# A minibinder against a GIY-YIG nuclease family protein

The starting design is an 86-residue minibinder that lays two helices against its target, a GIY-YIG nuclease family protein from Alphaproteobacteria.

Target: MSIAMKSGWFAIVLGNFDPHMPGIYEWRIPGVGVYIGKAGTLSKRIRAYPNNVRRMLLDLPWHGNPHKQYRLIHRALKWAYAQGILVEVVILENCESGDRAERERYWINKRAHEAAKGGPPLLNSGYWDNSKSFDDEKS

Starting binder: DPMLDFLQFLLRELRRSLRRARRRGGSDDDRLFSDIRALLTDYELYLDDLRENGGGPDSPEFREFRDEIEEALEQIEEYERRRRRR

Modelled complex:
């Protein structure tokens, strides 16, 4: 079973970065929040999110596993799609594949600090409280 | 208000998600509900701040929405209590 997804509901913002390389990306959902992720191949990883929205609309389980739950980011993207809101995914940096976890954590902490100061909410799981410790890590 | 609309969307699906998790709950469910609780709690604080500064809505629909948030938080807390007892 399949459905035809509306085209143009998200835009990929490359900047000066190479989408075929490892790196860090950010989903931006206007008025709702942002989500930080990492990839070994940015273009391939980014395309998994629209596919998950399609699967959610078909009531299909995440990873084909009825015991797994779609995360908050997937629900936000599904909602944005249904509302006709244009979403962006921005490539924030290319990095070495082995540095991805460290660079992801840097961007997550940075956005968590911004959210605590009135910026867009961070939609990453379990990171909403990290903003209070960002400055302490530097000291 | 996109955040209000998104939260209403989450709340409409919450009962089904909790029912499913009660039968087959695991770490992914725990994570999802913890994230939803944090988001709902932050939004309530935002609303409280807005009302204190003289700007917030005070309609019957808005009070009903606050009641829905508080009911959802109680249901999530009950789920979390059950998980701790396992």
């Amino acid at each position: 079973m399949s459905i035809a997804m509306k085209s143009g509901w998200f835009a990929i913002v490359l900047g000066n970065f190479d989408p075929h390389m490892p790196g860090i990306y950010e989903w931006r959902i206007p008025g709702v929040g942002v989500y930080i992720g990492k990839a070994g191949t940015l273009s391939k990883r980014i395309r998994a999110y629209p596919n998950n929205v399609r699967r959610m609309l078909l009531d299909l389980p995440w990873h084909g596993n009825p015991h797994k739950q779609y995360r908050l980011i997937h629900r936000a993207l599904k909602w944005a799609y249904a509302q006709g809101i244009l979403v962006e995914v921005v490539i924030l940096e290319n990095c070495e594949s082995g540095d991805r976890a460290e660079r992801e954590r840097y961007w997550i902490n940075k956005r968590a600090h911004e959210a605590a100061k009135g910026g867009p909410p961070l939609l990453n799981s379990g990171y909403w409280d990290n903003s209070k410790s960002f400055d302490d890590e530097k000291s | 208000d996109p955040m209000l609309d998104f939260l209403q969307f989450l709340l409409r699906e919450l009962r089904r998600s909790l029912r499913r998790a009660r039968r087959r709950g695991g770490s992914d469910d725990d994570r999802l509900f913890s994230d939803i609780r944090a988001l709902l709690t932050d939004y309530e604080l935002y609303l409280d701040d807005l009302r204190e500064n003289g700007g917030g809505p005070d309609s019957p629909e808005f009070r009903e929405f606050r009641d829905e948030i508080e009911e959802a938080l109680e249901q999530i807390e009950e789920y979390e209590r059950r998980r701790r007892r396992r």

On binder helix 1, Phe6, Phe9 and Leu10 cover the target helix carrying Leu72, Arg75 and Trp79, while Glu13 pairs with target Arg75 and Lys78. Helix 2 meets target loops at Gln69 and Ser125.

All structures and binding effects here are model predictions, and experiments might show otherwise. Each step makes substitutions in the best binder so far, called the template.

## Helix 1 and the start of helix 2

Step 1. Does Met3→Val/Phe9→Val/Arg31→Leu make this a weaker binder?

Result: Yes, much weaker by prediction, with no reliable pose. Binder Met3 ordinarily rests on target Val32, and Phe9 on Arg75, Lys78 and Trp79. Valines may be too short to replace them.

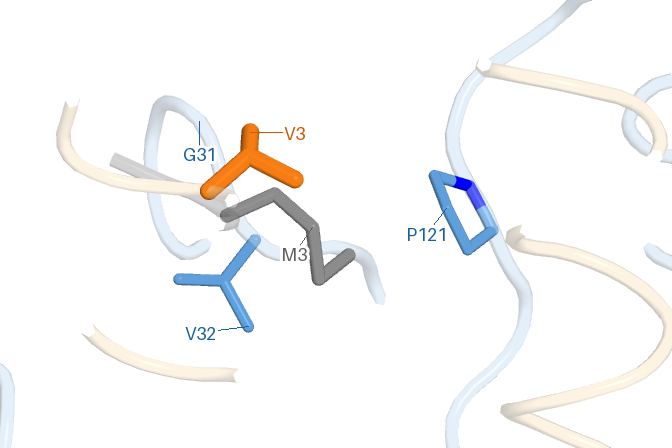
Met3→Val near target Gly31, Val32 and Pro121, with the old side chain gray, the new one orange and the target's residues blue. In every panel, a dashed line is a polar contact in that particular model; a bond that most other predictions lack is treated as absent in the text.

Step 2. Does Phe9→Glu/Arg31→Thr/Leu32→Phe improve or worsen binding?

Result: It greatly worsens predicted binding. Binder Glu9 keeps only target Trp79 of the ring's three partners. Thr31 removes a positive charge beside target Arg71 and Phe32 keeps leucine's contacts, so lost aromatic packing is a plausible cause.

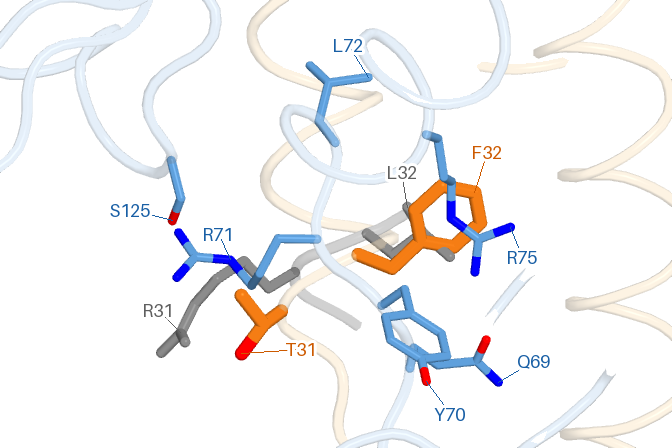
Leu32→Phe and Arg31→Thr near target Gln69, Arg71 and Arg75.

Step 3. Could Met3→Arg/Arg31→His/Asp35→Glu weaken the interaction?

Result: Yes, the model suggests it does. Binder Glu35 gains a salt bridge to target Arg71, which His31 also touches. However, Arg3 gives up the packing on target Val32, and binder Phe6 and Leu10 both leave target Leu72, perhaps outweighing that gain.

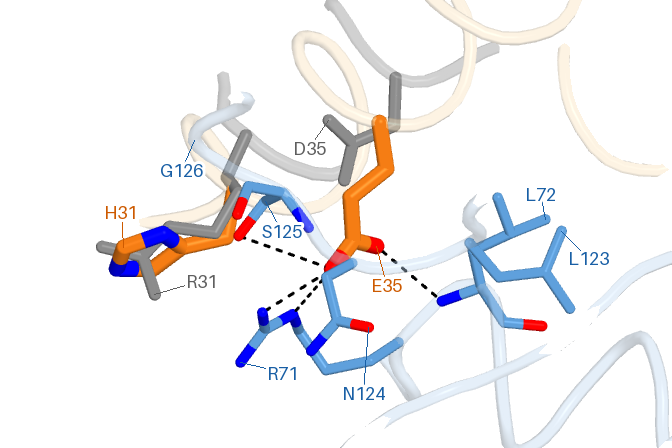
Asp35→Glu and Arg31→His near target Arg71, Leu72 and Ser125.

Step 4. Does Met3→Gln/Glu13→Phe/Arg31→Phe compromise binding?

Result: Yes, severely in the prediction, and no convincing complex forms. Phenylalanine cannot replace binder Glu13's salt bridges to target Arg75 and Lys78, and glutamine puts a polar group where Met3 meets target Val32.

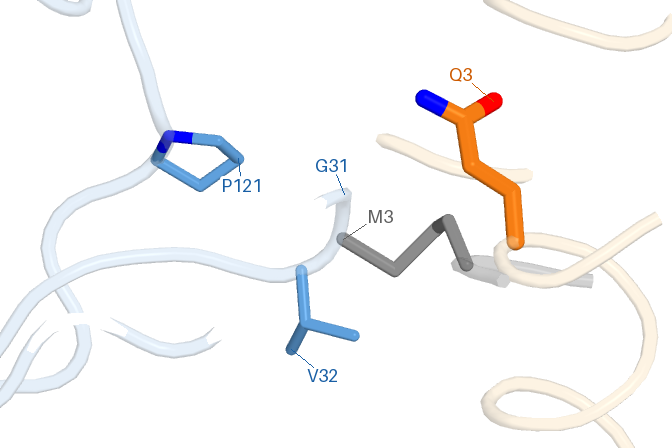
Met3→Gln laid onto the template's pose near target Gly31, Val32 and Pro121.

Step 5. Would Asp5→Glu/Phe6→Asp/Leu32→Phe outcompete the template?

Result: No, it is expected to lose badly, and its placement is uncertain. Binder Phe6 nestles among target Val32, Leu72, Arg75, Ala76 and Trp79. A small, charged aspartate probably suits this largely nonpolar pocket poorly.

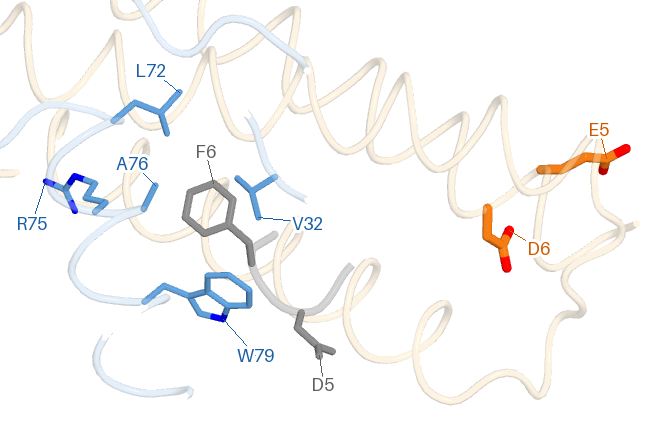
Phe6→Asp and Asp5→Glu laid onto the template's pose near target Val32, Leu72 and Trp79.

Step 6. Does Met3→Tyr/Leu10→Arg/Asp28→Tyr make a weaker binder?

Result: Yes, far weaker as modelled, without a dependable pose. Binder Leu10 lies against target Leu72 and Arg75, where another arginine could be repelled. Tyr28 also removes the charge that pairs with target Lys68.

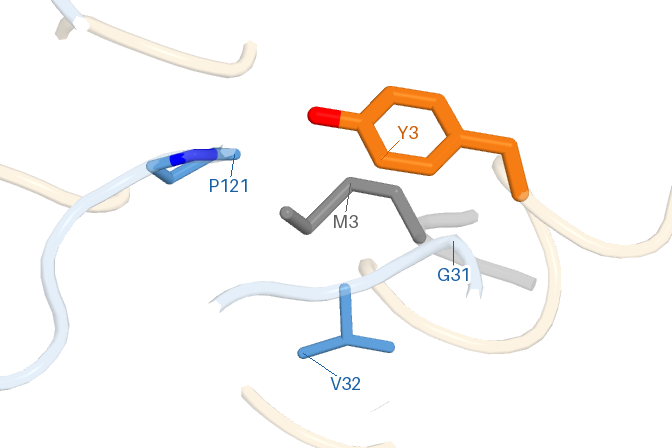
Met3→Tyr laid onto the template's pose near target Gly31, Val32 and Pro121.

Step 7. Does Phe6→Leu/Asp35→Asn/Ala38→Pro improve or worsen binding?

Result: Predicted binding worsens sharply, and the pose is unresolved. Leucine may underfill the binder Phe6 pocket, but proline could equally disrupt helix 2 where Ala38 touches target Trp128.

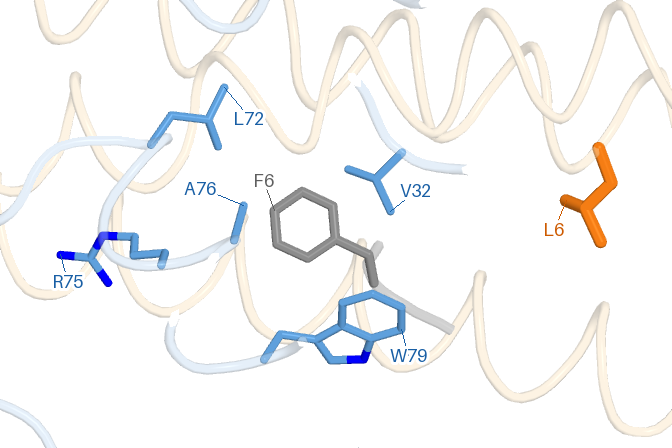
Phe6→Leu laid onto the template's pose near target Val32, Leu72 and Trp79.

Step 8. Could Pro2→Ala/Asp5→Asn/Phe6→Tyr weaken the interaction?

Result: Yes, a large loss is predicted, with no trustworthy pose. Tyrosine's hydroxyl may fit the nonpolar pocket badly, although binder Pro2, on target Gly31, and Asp5, on target Trp79, change too.

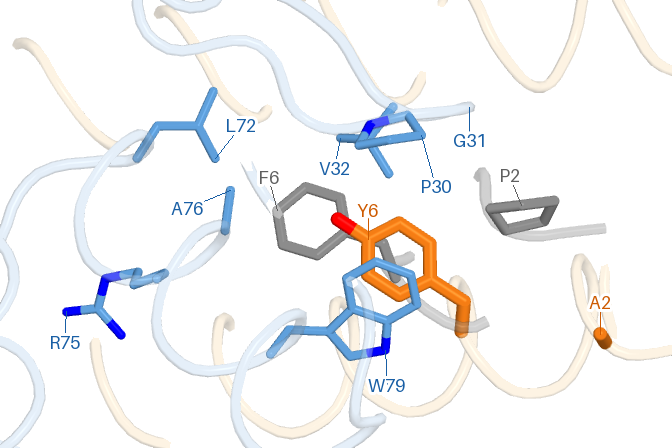
Phe6→Tyr and Pro2→Ala laid onto the template's pose near target Gly31, Val32 and Trp79.

## Around target Gln69, Arg71 and Arg75

Step 9. Does Asp28→Thr/Asp29→Ser/Ala38→Thr compromise binding?

Result: Yes, in the model it does. Binder Asp28's salt bridge to target Lys68 and Asp29's hydrogen bond to target Gln69 disappear, and their neutral replacements only graze Gln69. Thr38 trades target Trp128 for Ser125. This loop seems to favor acidic partners.

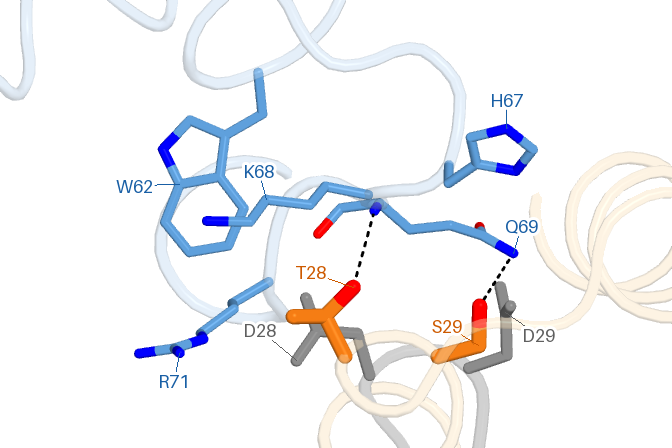
Asp28→Thr and Asp29→Ser near target His67, Lys68 and Gln69.

Step 10. Would Asp35→Glu/Asp42→Glu outcompete the template?

Result: Yes, it is predicted to, and becomes the new template. Binder Asp35 hydrogen-bonds to target Ser125 and Gly126, whereas the longer Glu35 reaches Arg71 for a salt bridge and bonds to the Leu72 backbone. Glu42 only brushes the target. Glu35 forms that bridge in step 3 too, suggesting the accompanying substitutions cause the loss there.

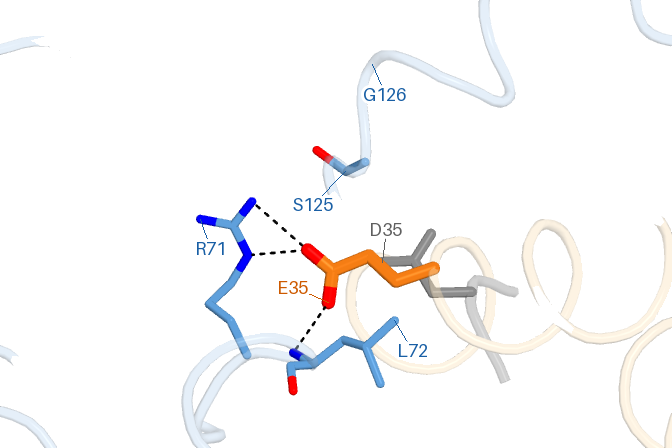
Asp35→Glu near target Arg71, Leu72 and Ser125.

Step 11. Does Ser17→Glu/Leu45→Ala/Asp49→Gln make a weaker binder?

Result: No, a stronger one by prediction, and all three are carried forward. Binder Ser17 scarcely reaches target Arg75, but Glu17 forms a salt bridge with it and a hydrogen bond to Gln69. Positions 45 and 49 make no lasting contact, so the added charge pairing is a likely, though unisolated, explanation.

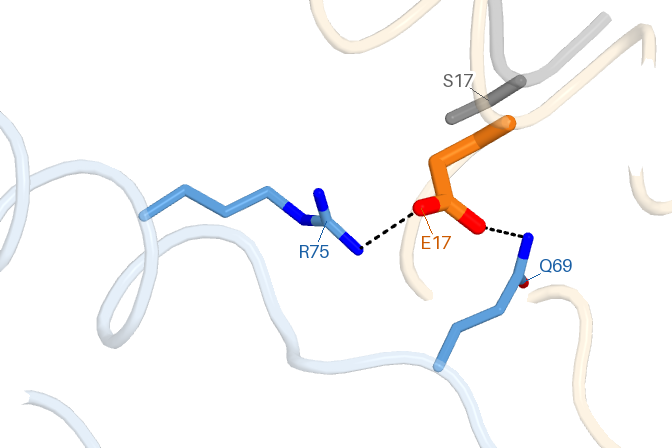
Ser17→Glu near target Gln69 and Arg75.

Step 12. Does Glu17→Trp/Arg24→His improve or worsen binding?

Result: It makes computed binding much worse. Binder Trp17 still touches target Arg75 but forfeits the salt bridge and the bond to Gln69. His24 loses arginine's bond to the target Pro66 backbone, and binder Pro2, Met3 and Leu10 lose contacts. Bulk apparently cannot replace these polar links.

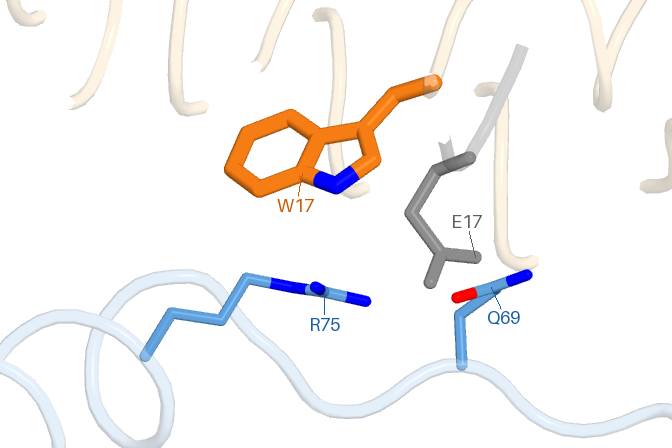
Glu17→Trp near target Gln69 and Arg75.

## Along helix 2 and across both helices

Step 13. Could Tyr46→Phe/Asn53→Leu/Gly55→Leu weaken the interaction?

Result: Unlikely; it is predicted to strengthen it, and this becomes the template. None of these binder positions had steady contact. Now Phe46 lies against target Leu72 and Leu123, Leu53 against Ala115 and Pro121, and Leu55 against Pro121. Covering this nonpolar patch probably helps.

The pose also shifts. Binder Glu42 now pairs with target Arg71, Glu35 sits by target His67 and Lys68, and Glu17 loses its bond to target Gln69.

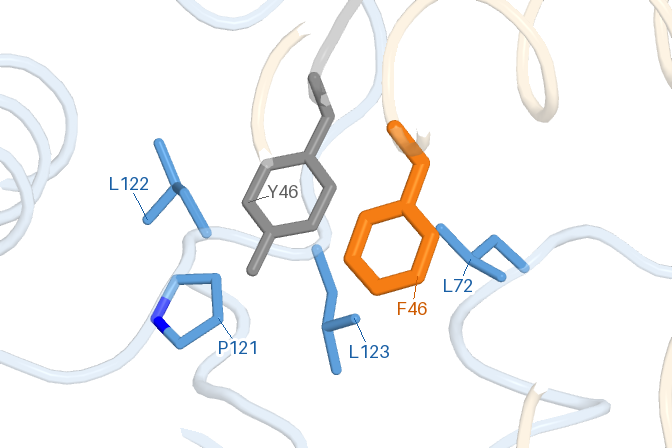
Tyr46→Phe near target Leu72, Pro121 and Leu123, with the old binder laid onto the new pose.

Step 14. Does Phe6→Ile/Phe9→Trp/Leu50→Arg compromise binding?

Result: Yes, heavily according to the model, which finds no reliable pose. Isoleucine removes binder Phe6's ring, tryptophan may crowd Phe9's site, and arginine puts a charge where Leu50 meets target Pro121. Any of these could contribute.

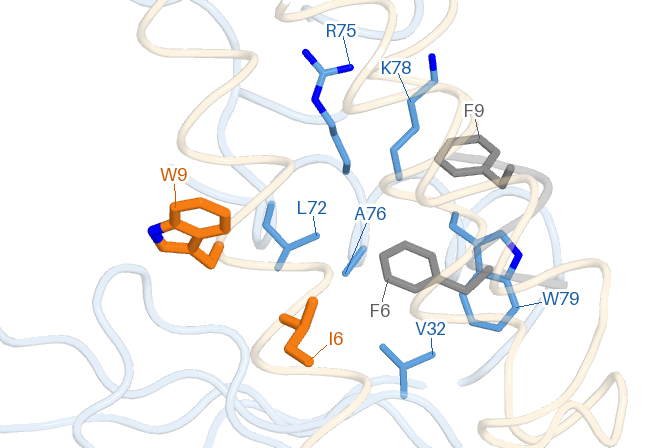
Phe6→Ile and Phe9→Trp laid onto the template's pose near target Leu72, Lys78 and Trp79.

Step 15. Would Arg16→Ala/Leu32→Tyr outcompete the template?

Result: Probably not; their predicted binding is evenly matched, so the template stays. Binder Ala16 removes a like charge near target Lys78, and Tyr32 settles against target His67, which leucine only skims. Binder Arg20 loses its salt bridge to target Asp59, perhaps offsetting these gains.

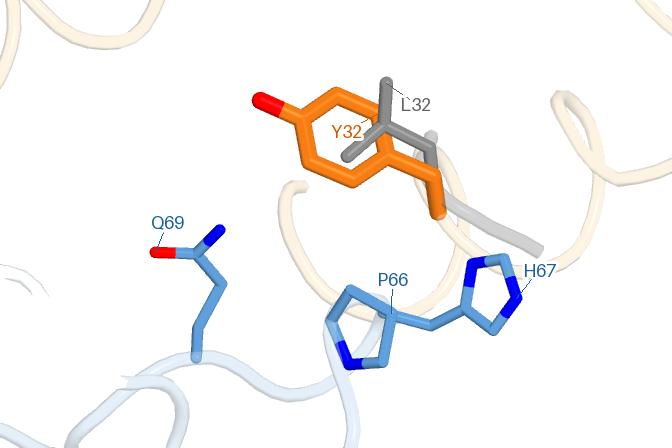
Leu32→Tyr near target Pro66, His67 and Gln69.

Step 16. Does Met3→Gln/Tyr43→Trp/Phe46→Met make a weaker binder?

Result: Yes, far weaker in the prediction. Binder Trp43 bonds to target Gln69 but loses tyrosine's packing on Leu72 and hydrogen bond to Arg75. Met46 no longer reaches target Leu123, and Gln3 hardly touches Val32. Nonpolar packing thins at all three sites, which may explain the loss.

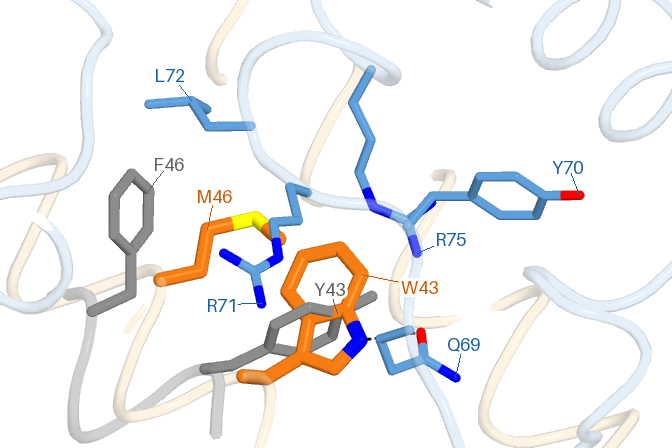
Phe46→Met and Tyr43→Trp near target Gln69, Leu72 and Arg75, with the old binder laid onto the new pose.

Step 17. Does Arg24→Leu/Arg31→Glu/Leu47→Ala improve or worsen binding?

Result: Neither; it looks neutral in the model and is not kept. Binder Glu31 stays on target His67 and adds a hydrogen bond to Asn65, while binder Asp28 loses its bond to His67. Positions 24 and 47 have little contact to lose.

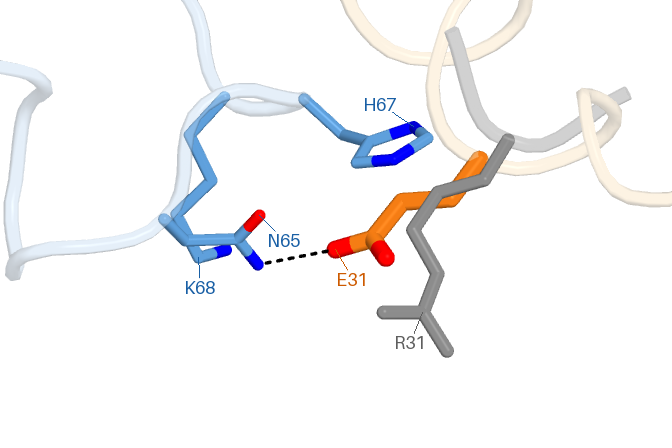
Arg31→Glu near target Asn65, His67 and Lys68.

Step 18. Could Arg31→Glu/Leu40→Ile weaken the interaction?

Result: Yes, predicted binding falls steeply, and the pose changes. Binder position 31 leaves target His67, and position 40 has no steady contact before or after. Since Glu31 is tolerated in step 17, the β-branched isoleucine may disturb the binder's own packing, but the contacts do not settle this.

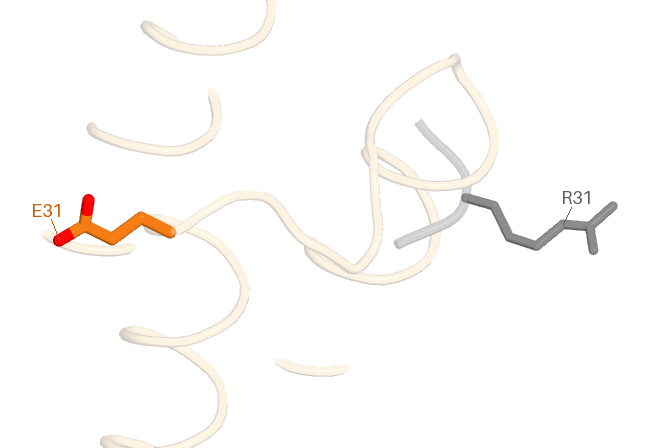
Arg31→Glu, with the old binder laid onto the new pose and no target residue close enough to draw.

## What the target wants

The best design is the one from step 13, which also carries the substitutions of steps 10 and 11. It has a confidently modelled interface and is predicted to bind far better than the start.

Final binder: DPMLDFLQFLLRELRRELRRARRRGGSDDDRLFSEIRALLTEYEAFLDQLRELGLGPDSPEFREFRDEIEEALEQIEEYERRRRRR

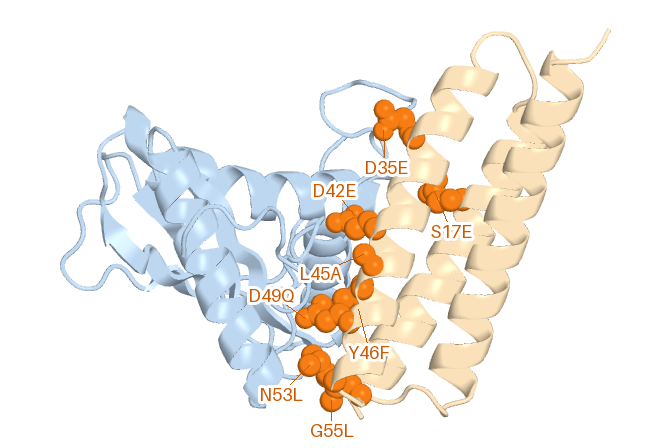
The whole final complex, with the target pale blue, the binder pale orange and side chains that differ from the start as orange spheres.

The predictions favor two nonpolar anchors. On binder helix 1, Met3, Phe6, Phe9 and Leu10 cover target Val32, Leu72, Ala76 and Trp79. At and just beyond helix 2, aromatic Tyr43 and Phe46 and leucines 50, 53 and 55 cover target Leu72, Ala115, Pro121 and Leu123.

They also favor acidic side chains facing the target's basic ones: binder Glu13 by target Arg75 and Lys78, and binder Glu42 by target Arg71. Glutamates at binder positions 17 and 35 arrive with predicted gains, though their contacts change as the pose shifts.

The predictions argue against shrinking or charging the anchors, removing the acids at binder positions 13, 17, 28 and 29, or putting proline into helix 2. Every variant replacing binder Met3, Phe6 or Phe9 fares worse. Because substitutions always come in groups, the evidence is stronger for these patterns than for any single residue.